# Side-chain replacements in a minibinder against NapD

The target was the chaperone NapD from Desulfovibrionaceae.

Target sequence: MAIASFIIHTTRQDLAGVKASLSQRRDATILPWESPPCLVAVIERPSKELERVEREFKATPGVLSVATAYLNIEDELGGEGAK

Starting binder: GLEEAEEAIIILLAEFATALRSARRTPGLARLWNESGEGRSATRRFDDLVRLFRSRDESDEEAARSVLSAARRFHRDAMGVIRRLRRRARRLAQ

Folding the sequences together gives this model.
Amino acid sequence: MAIASFIIHTTRQDLAGVKASLSQRRDATILPWESPPCLVAVIERPSKELERVEREFKATPGVLSVATAYLNIEDELGGEGAK
Amino acid sequence: GLEEAEEAIIILLAEFATALRSARRTPGLARLWNESGEGRSATRRFDDLVRLFRSRDESDEEAARSVLSAARRFHRDAMGVIRRLRRRARRLAQ
């Protein structure tokens, strides 16, 4: 499993709606920083799924852009990288 | 500018919070963190910075720059605490 944080940019008008939409996800923890108009979502998923998750965030109504702030794959290297 | 400082603060705090969540998956780290003076101090400083950031005058660039300076110092110190305690937890688990 990898752990990543994404910075999700929106507008002040859309912030509450985007927060509500992302909070429905069971794989995301939304950090409570709403100034400037962005959210931070912490995701724990296999690293191969993170591109899909990013696309899902980008497709969420009200989201202007998504950037990766942090990524850690150490647990995958220890468990899944061994043959 | 003001928006750049705000984004930098959020990135630094998010990096720490995420790194700590990742590190706590190491067996024993959560206990070491909560029992150590370093871990408790880092938690207190993080909470204080979040409070300071959220309570600032959102139009005041000097206030944001002051919080950014504190966040940079905190981030450097706190990431070091994570690394040291994670290493210790791994040694104890072998």

All structures and binding effects described here came from computation, not from measurement.

## 1. R86→D

In the starting design, our first reference, R86 on binder helix 4 formed a salt bridge with target E74. Given aspartate there, the mutant was expected to bind about as well as the reference. D86 kept no steady target contact, so the bridge probably contributed little.

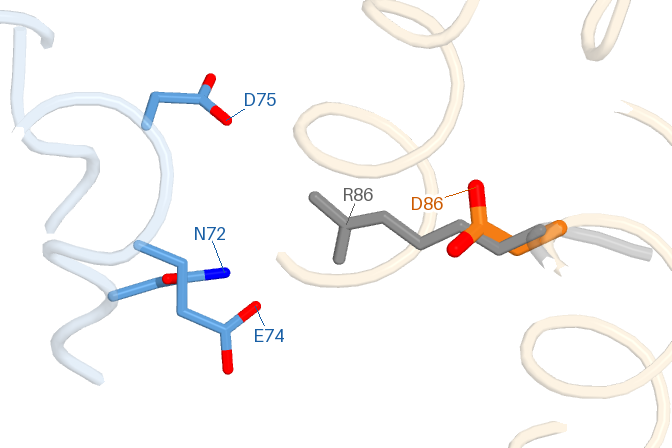
R86→D near target N72, E74 and D75, with the old side chain gray, the new one orange and target residues blue. In every panel, a dashed line is a polar contact in that particular model; the description keeps to bonds found in a majority of the models.

## 2. I10→K

Consider lysine in place of I10, which packed from binder helix 1 against target W33 and P36. It hurt predicted binding, and the mutant could not be placed reliably on the target. A charged group was probably a poor match for these largely nonpolar rings.

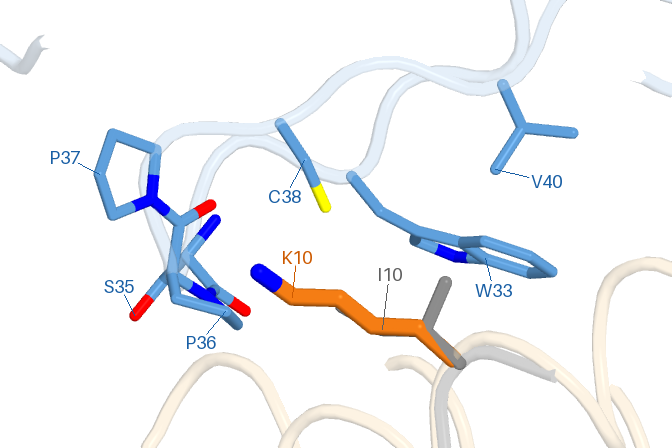
I10→K, laid onto the earlier design's pose, near target W33, P36 and V40.

## 3. I10→W

Tryptophan offered a larger hydrophobic side chain where binder I10 met target W33 and P36. Against the reference, this mutant lost on predicted affinity. Its binding mode was also uncertain. Taken with lysine, this suggested that the site needed a compact shape as well as nonpolar character.

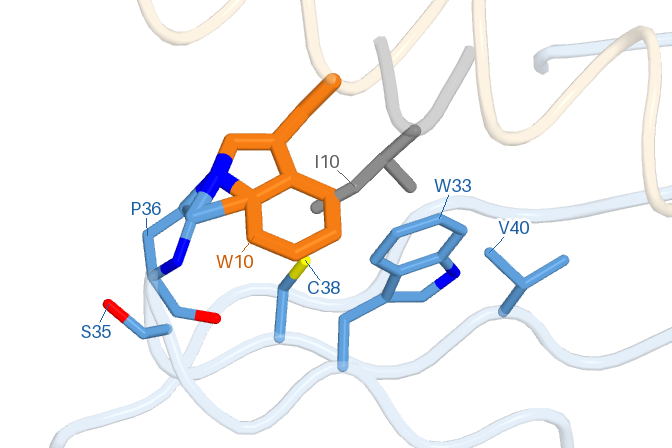
I10→W near target W33, P36 and V40.

## 4. R86→Q

If the binder took on neutral glutamine in place of R86, the partner of target E74, its engagement was predicted to be roughly preserved. Q86 made no lasting contact. Positive, negative and neutral residues thus fared alike, perhaps because water competes well for exposed charges.

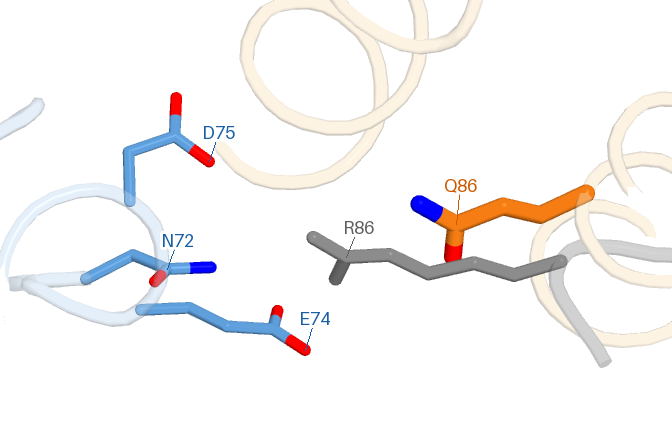
R86→Q near target N72, E74 and D75.

## 5. E15→R

E15 on binder helix 1 only grazed target A69 and Y70. With arginine there, the mutant was computed to bind tighter than the reference.

R15 donated a hydrogen bond to the backbone of A69 and packed against Y70, although binder F46 lost its packing on target W33. Arginine's reach and donor groups probably suited this strand better than a carboxylate did. This mutant became the reference.

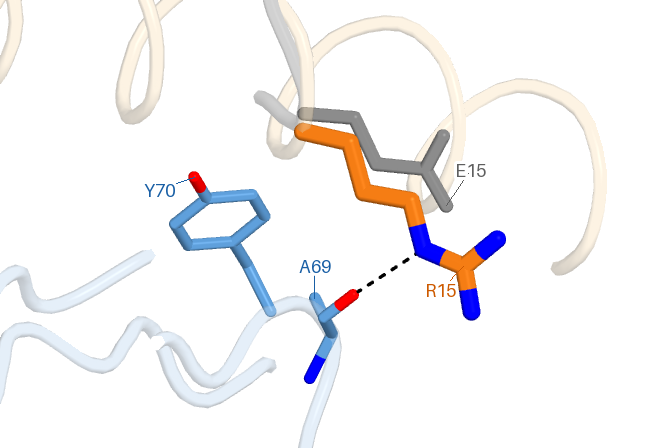
E15→R beside target A69 and Y70.

## 6. R15→A

Binder R15, which touched target Y70 and the A69 backbone, was next shortened to alanine. The mutant was expected to fall short of the reference in binding. A15 still packed on Y70, but the hydrogen bond was gone. Simply removing glutamate therefore seemed not to match what arginine offered.

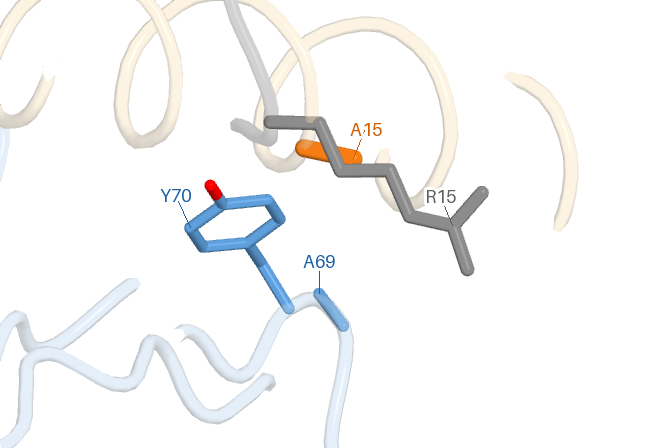
R15→A beside target A69 and Y70.

## 7. R25→E

Now take R25 on binder helix 1, which formed a salt bridge with target E44. Replacing it with glutamate hurt predicted binding severely. No dependable bound structure emerged, plausibly because an attraction had become a repulsion between carboxylates.

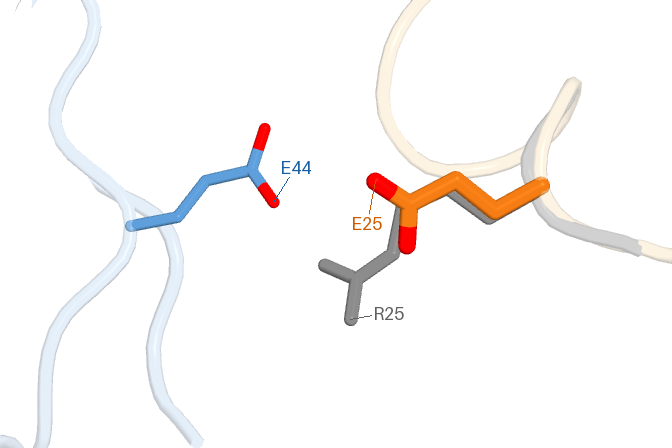
R25→E, laid onto the earlier design's pose, near target E44.

## 8. R25→D

Aspartate, a shorter acid, replaced the same binder arginine opposite target E44. This mutant lost on predicted affinity by a wide margin. Its placement was again unresolved, so shortening the chain apparently did not relieve the mismatch. Unlike position 86, this position seemed very sensitive to charge reversal.

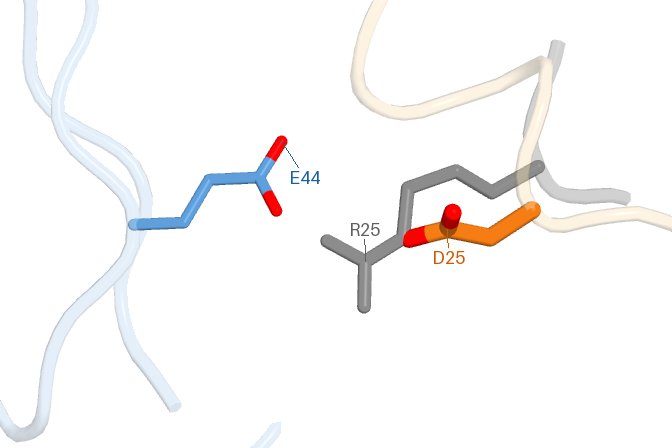
R25→D near target E44.

## 9. E7→D

E7 on binder helix 1 merely brushed target H9. With aspartate in its place, engagement was predicted to be largely preserved. D7 had no persistent target contact, but there had probably been little to lose.

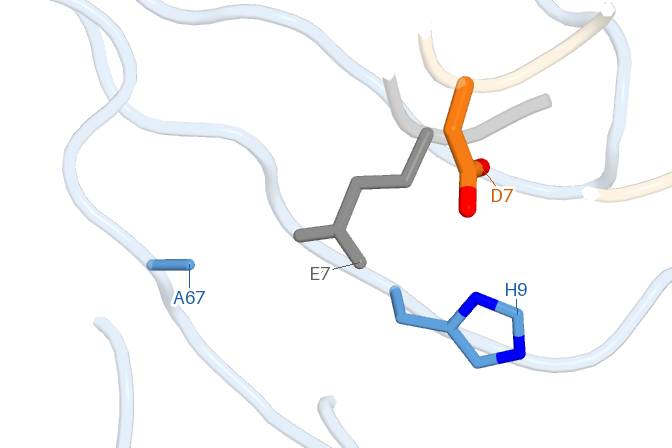
E7→D near target H9 and A67.

## 10. E7→N

Asparagine removed the charge of binder E7, at the fringe of target H9. The mutant and the reference were computed to bind about the same.

N7 still only skimmed H9. Elsewhere, binder I10 traded target P36 for S35, binder F46 regained target W33, and binder E58 lost a hydrogen bond to target S35. Neither these shifts nor the charge seemed to matter much overall.

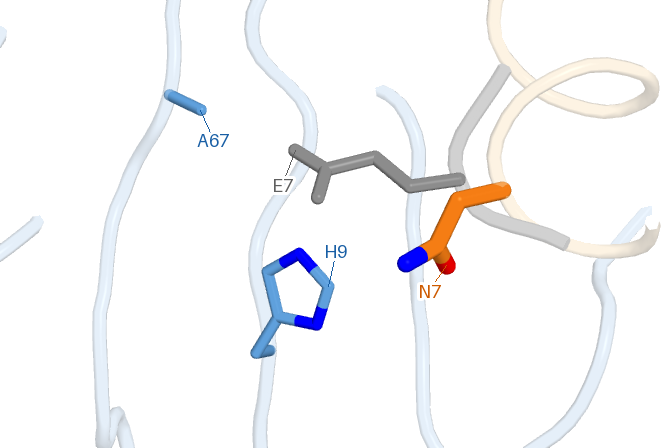
E7→N near target H9 and A67.

## 11. T18→Q

T18 on binder helix 1 packed against target I3, S5 and Y70 and hydrogen-bonded to S5. Given glutamine there, the mutant was expected to fall far short of the reference in binding.

The model could not settle on a complex. Threonine offers a methyl and a hydroxyl close to the backbone, and the longer glutamine probably could not fit the same space against the target's strands.

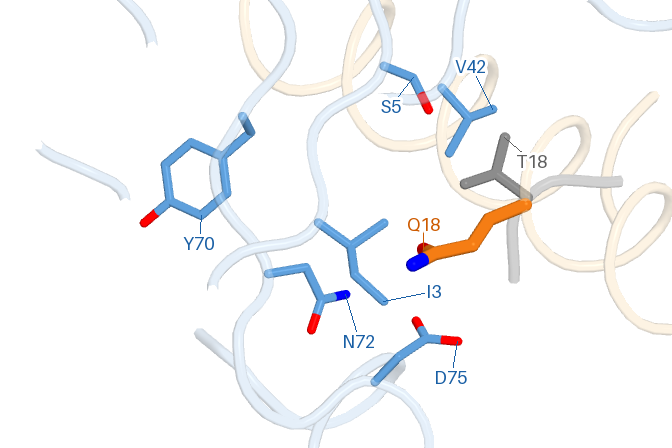
T18→Q near target I3, S5 and Y70.

## 12. A19→D

Turn to A19 on binder helix 1, which rested on target Y70. Replacing it with aspartate helped predicted binding.

D19 kept that packing and accepted a hydrogen bond from target N72, a likely source of the gain. Binder A17 also came to pack on target L31. Meanwhile, binder I11 and A14 lost their packing on target I7 and V40, respectively, and binder R15 lost its bond to the target A69 backbone, which was evidently not indispensable. This mutant became the reference, retaining R15.

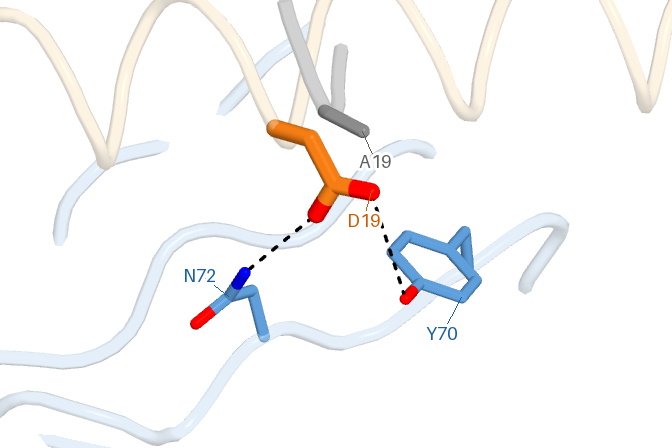
A19→D beside target Y70 and N72.

## 13. A17→L

Leucine replaced A17 on binder helix 1, where the methyl group touched target L31. Against the reference, the mutant won decisively on predicted affinity.

L17 packed on both target L31 and V42. Binder A14 recovered its contact with target V40, while binder E58 lost its hydrogen bond to target S35. Leucine probably filled a hydrophobic space that alanine had left open. It was carried forward with R15 and D19 in the new reference.

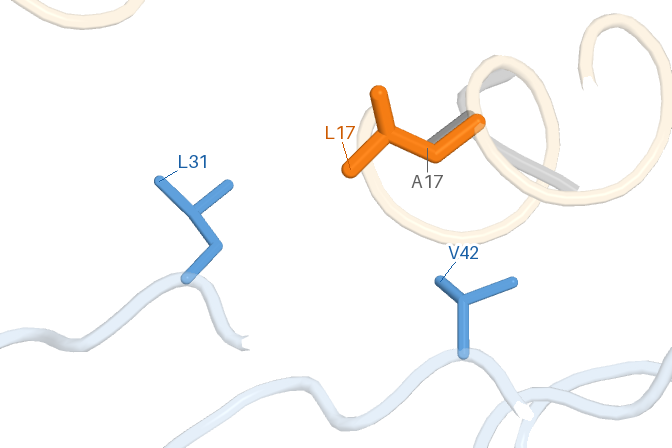
A17→L beside target L31 and V42.

## 14. F46→M

F46 on binder helix 3 made only glancing contact with target L31. If the binder took on methionine there, its engagement was predicted to be impaired.

M46 had no stable target contact, and binder L17 no longer reached target V42. The rigid ring may have helped hold L17 in place, an indirect role that flexible methionine filled less well.

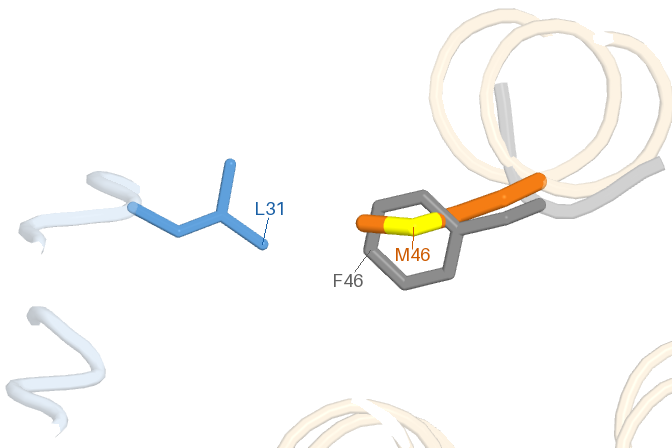
F46→M near target L31.

## 15. A14→F

A14 on binder helix 1 lay against target V40. With phenylalanine there, the mutant was computed to bind far more weakly than the reference. No trustworthy arrangement was found for the complex. Alanine probably already filled the available room, so a ring would have pushed the helix away from the target.

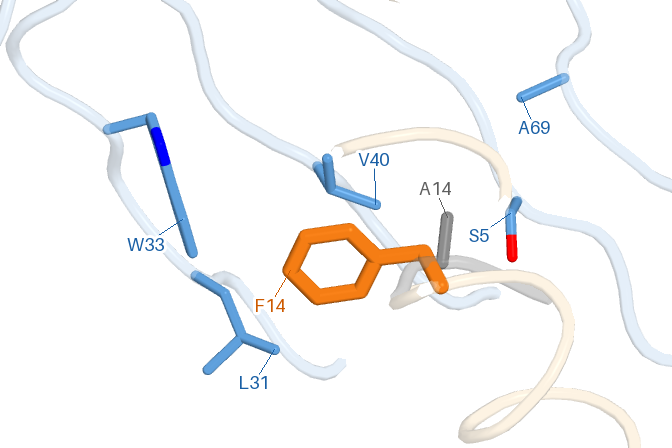
A14→F near target L31, W33 and V40.

## 16. R54→F

R54 on binder helix 3 packed on target W33 and hydrogen-bonded to the backbone of target P32. Given phenylalanine there, the mutant was expected to bind much worse than the reference.

Its position on the target was uncertain. A phenyl ring might pack on tryptophan, but it cannot donate that hydrogen bond, and its rigid shape may have fitted poorly.

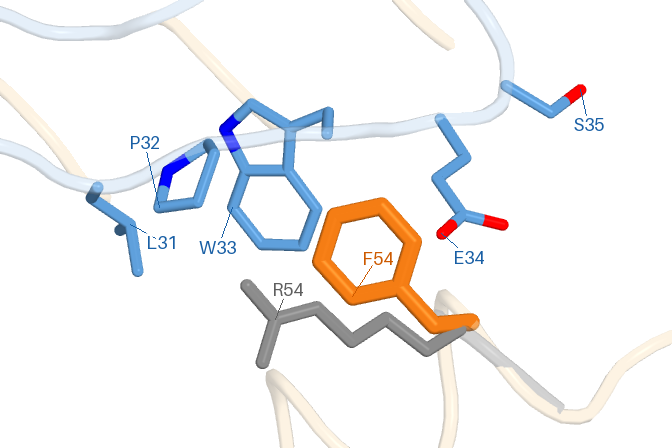
R54→F, laid onto the earlier design's pose, near target P32 and W33.

## What the predictions favored

The best design was mutant 13, which combined E15→R, A19→D and A17→L. It had a confidently modelled interface and was predicted to bind far better than the starting design.

Final binder: GLEEAEEAIIILLARFLTDLRSARRTPGLARLWNESGEGRSATRRFDDLVRLFRSRDESDEEAARSVLSAARRFHRDAMGVIRRLRRRARRLAQ

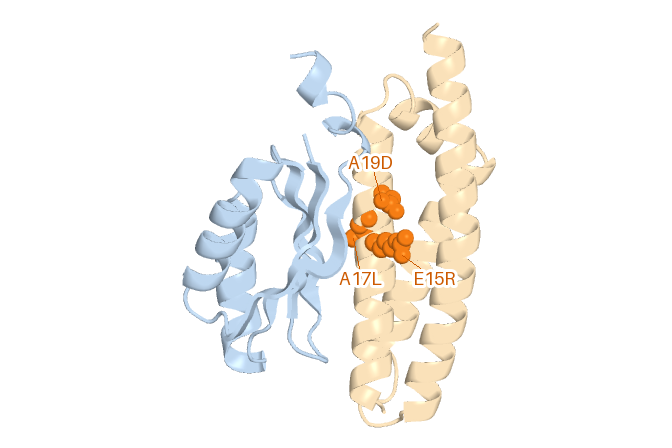
The final complex, with the target pale blue, the binder pale orange and side chains that differ from the start as orange spheres.

Binder helix 1 carried much of the modelled interface, and the predictions favored nonpolar side chains sized to each site. These were isoleucine at 10 against target W33 and P36, alanine at 14 against target V40, and leucine at 17 against target L31 and V42. On helix 3, phenylalanine at 46 was preferred to methionine, perhaps as a support for binder L17.

Among polar residues, the predictions favored a small hydroxyl-bearing threonine at 18 for target S5, arginine at 15 against target Y70, and aspartate at 19, which finally hydrogen-bonded to both target Y70 and N72. They also favored arginine at 25, facing target E44 and D75, and at 54, beside target W33 and the P32 backbone. Binder positions 7 and 86 tolerated the replacements tried.

The choices to avoid, by these predictions, were lysine or tryptophan at binder position 10, alanine or glutamate at 15 and, above all, a bulky ring at 14, the longer glutamine at 18, an acid at 25 and phenylalanine at 54.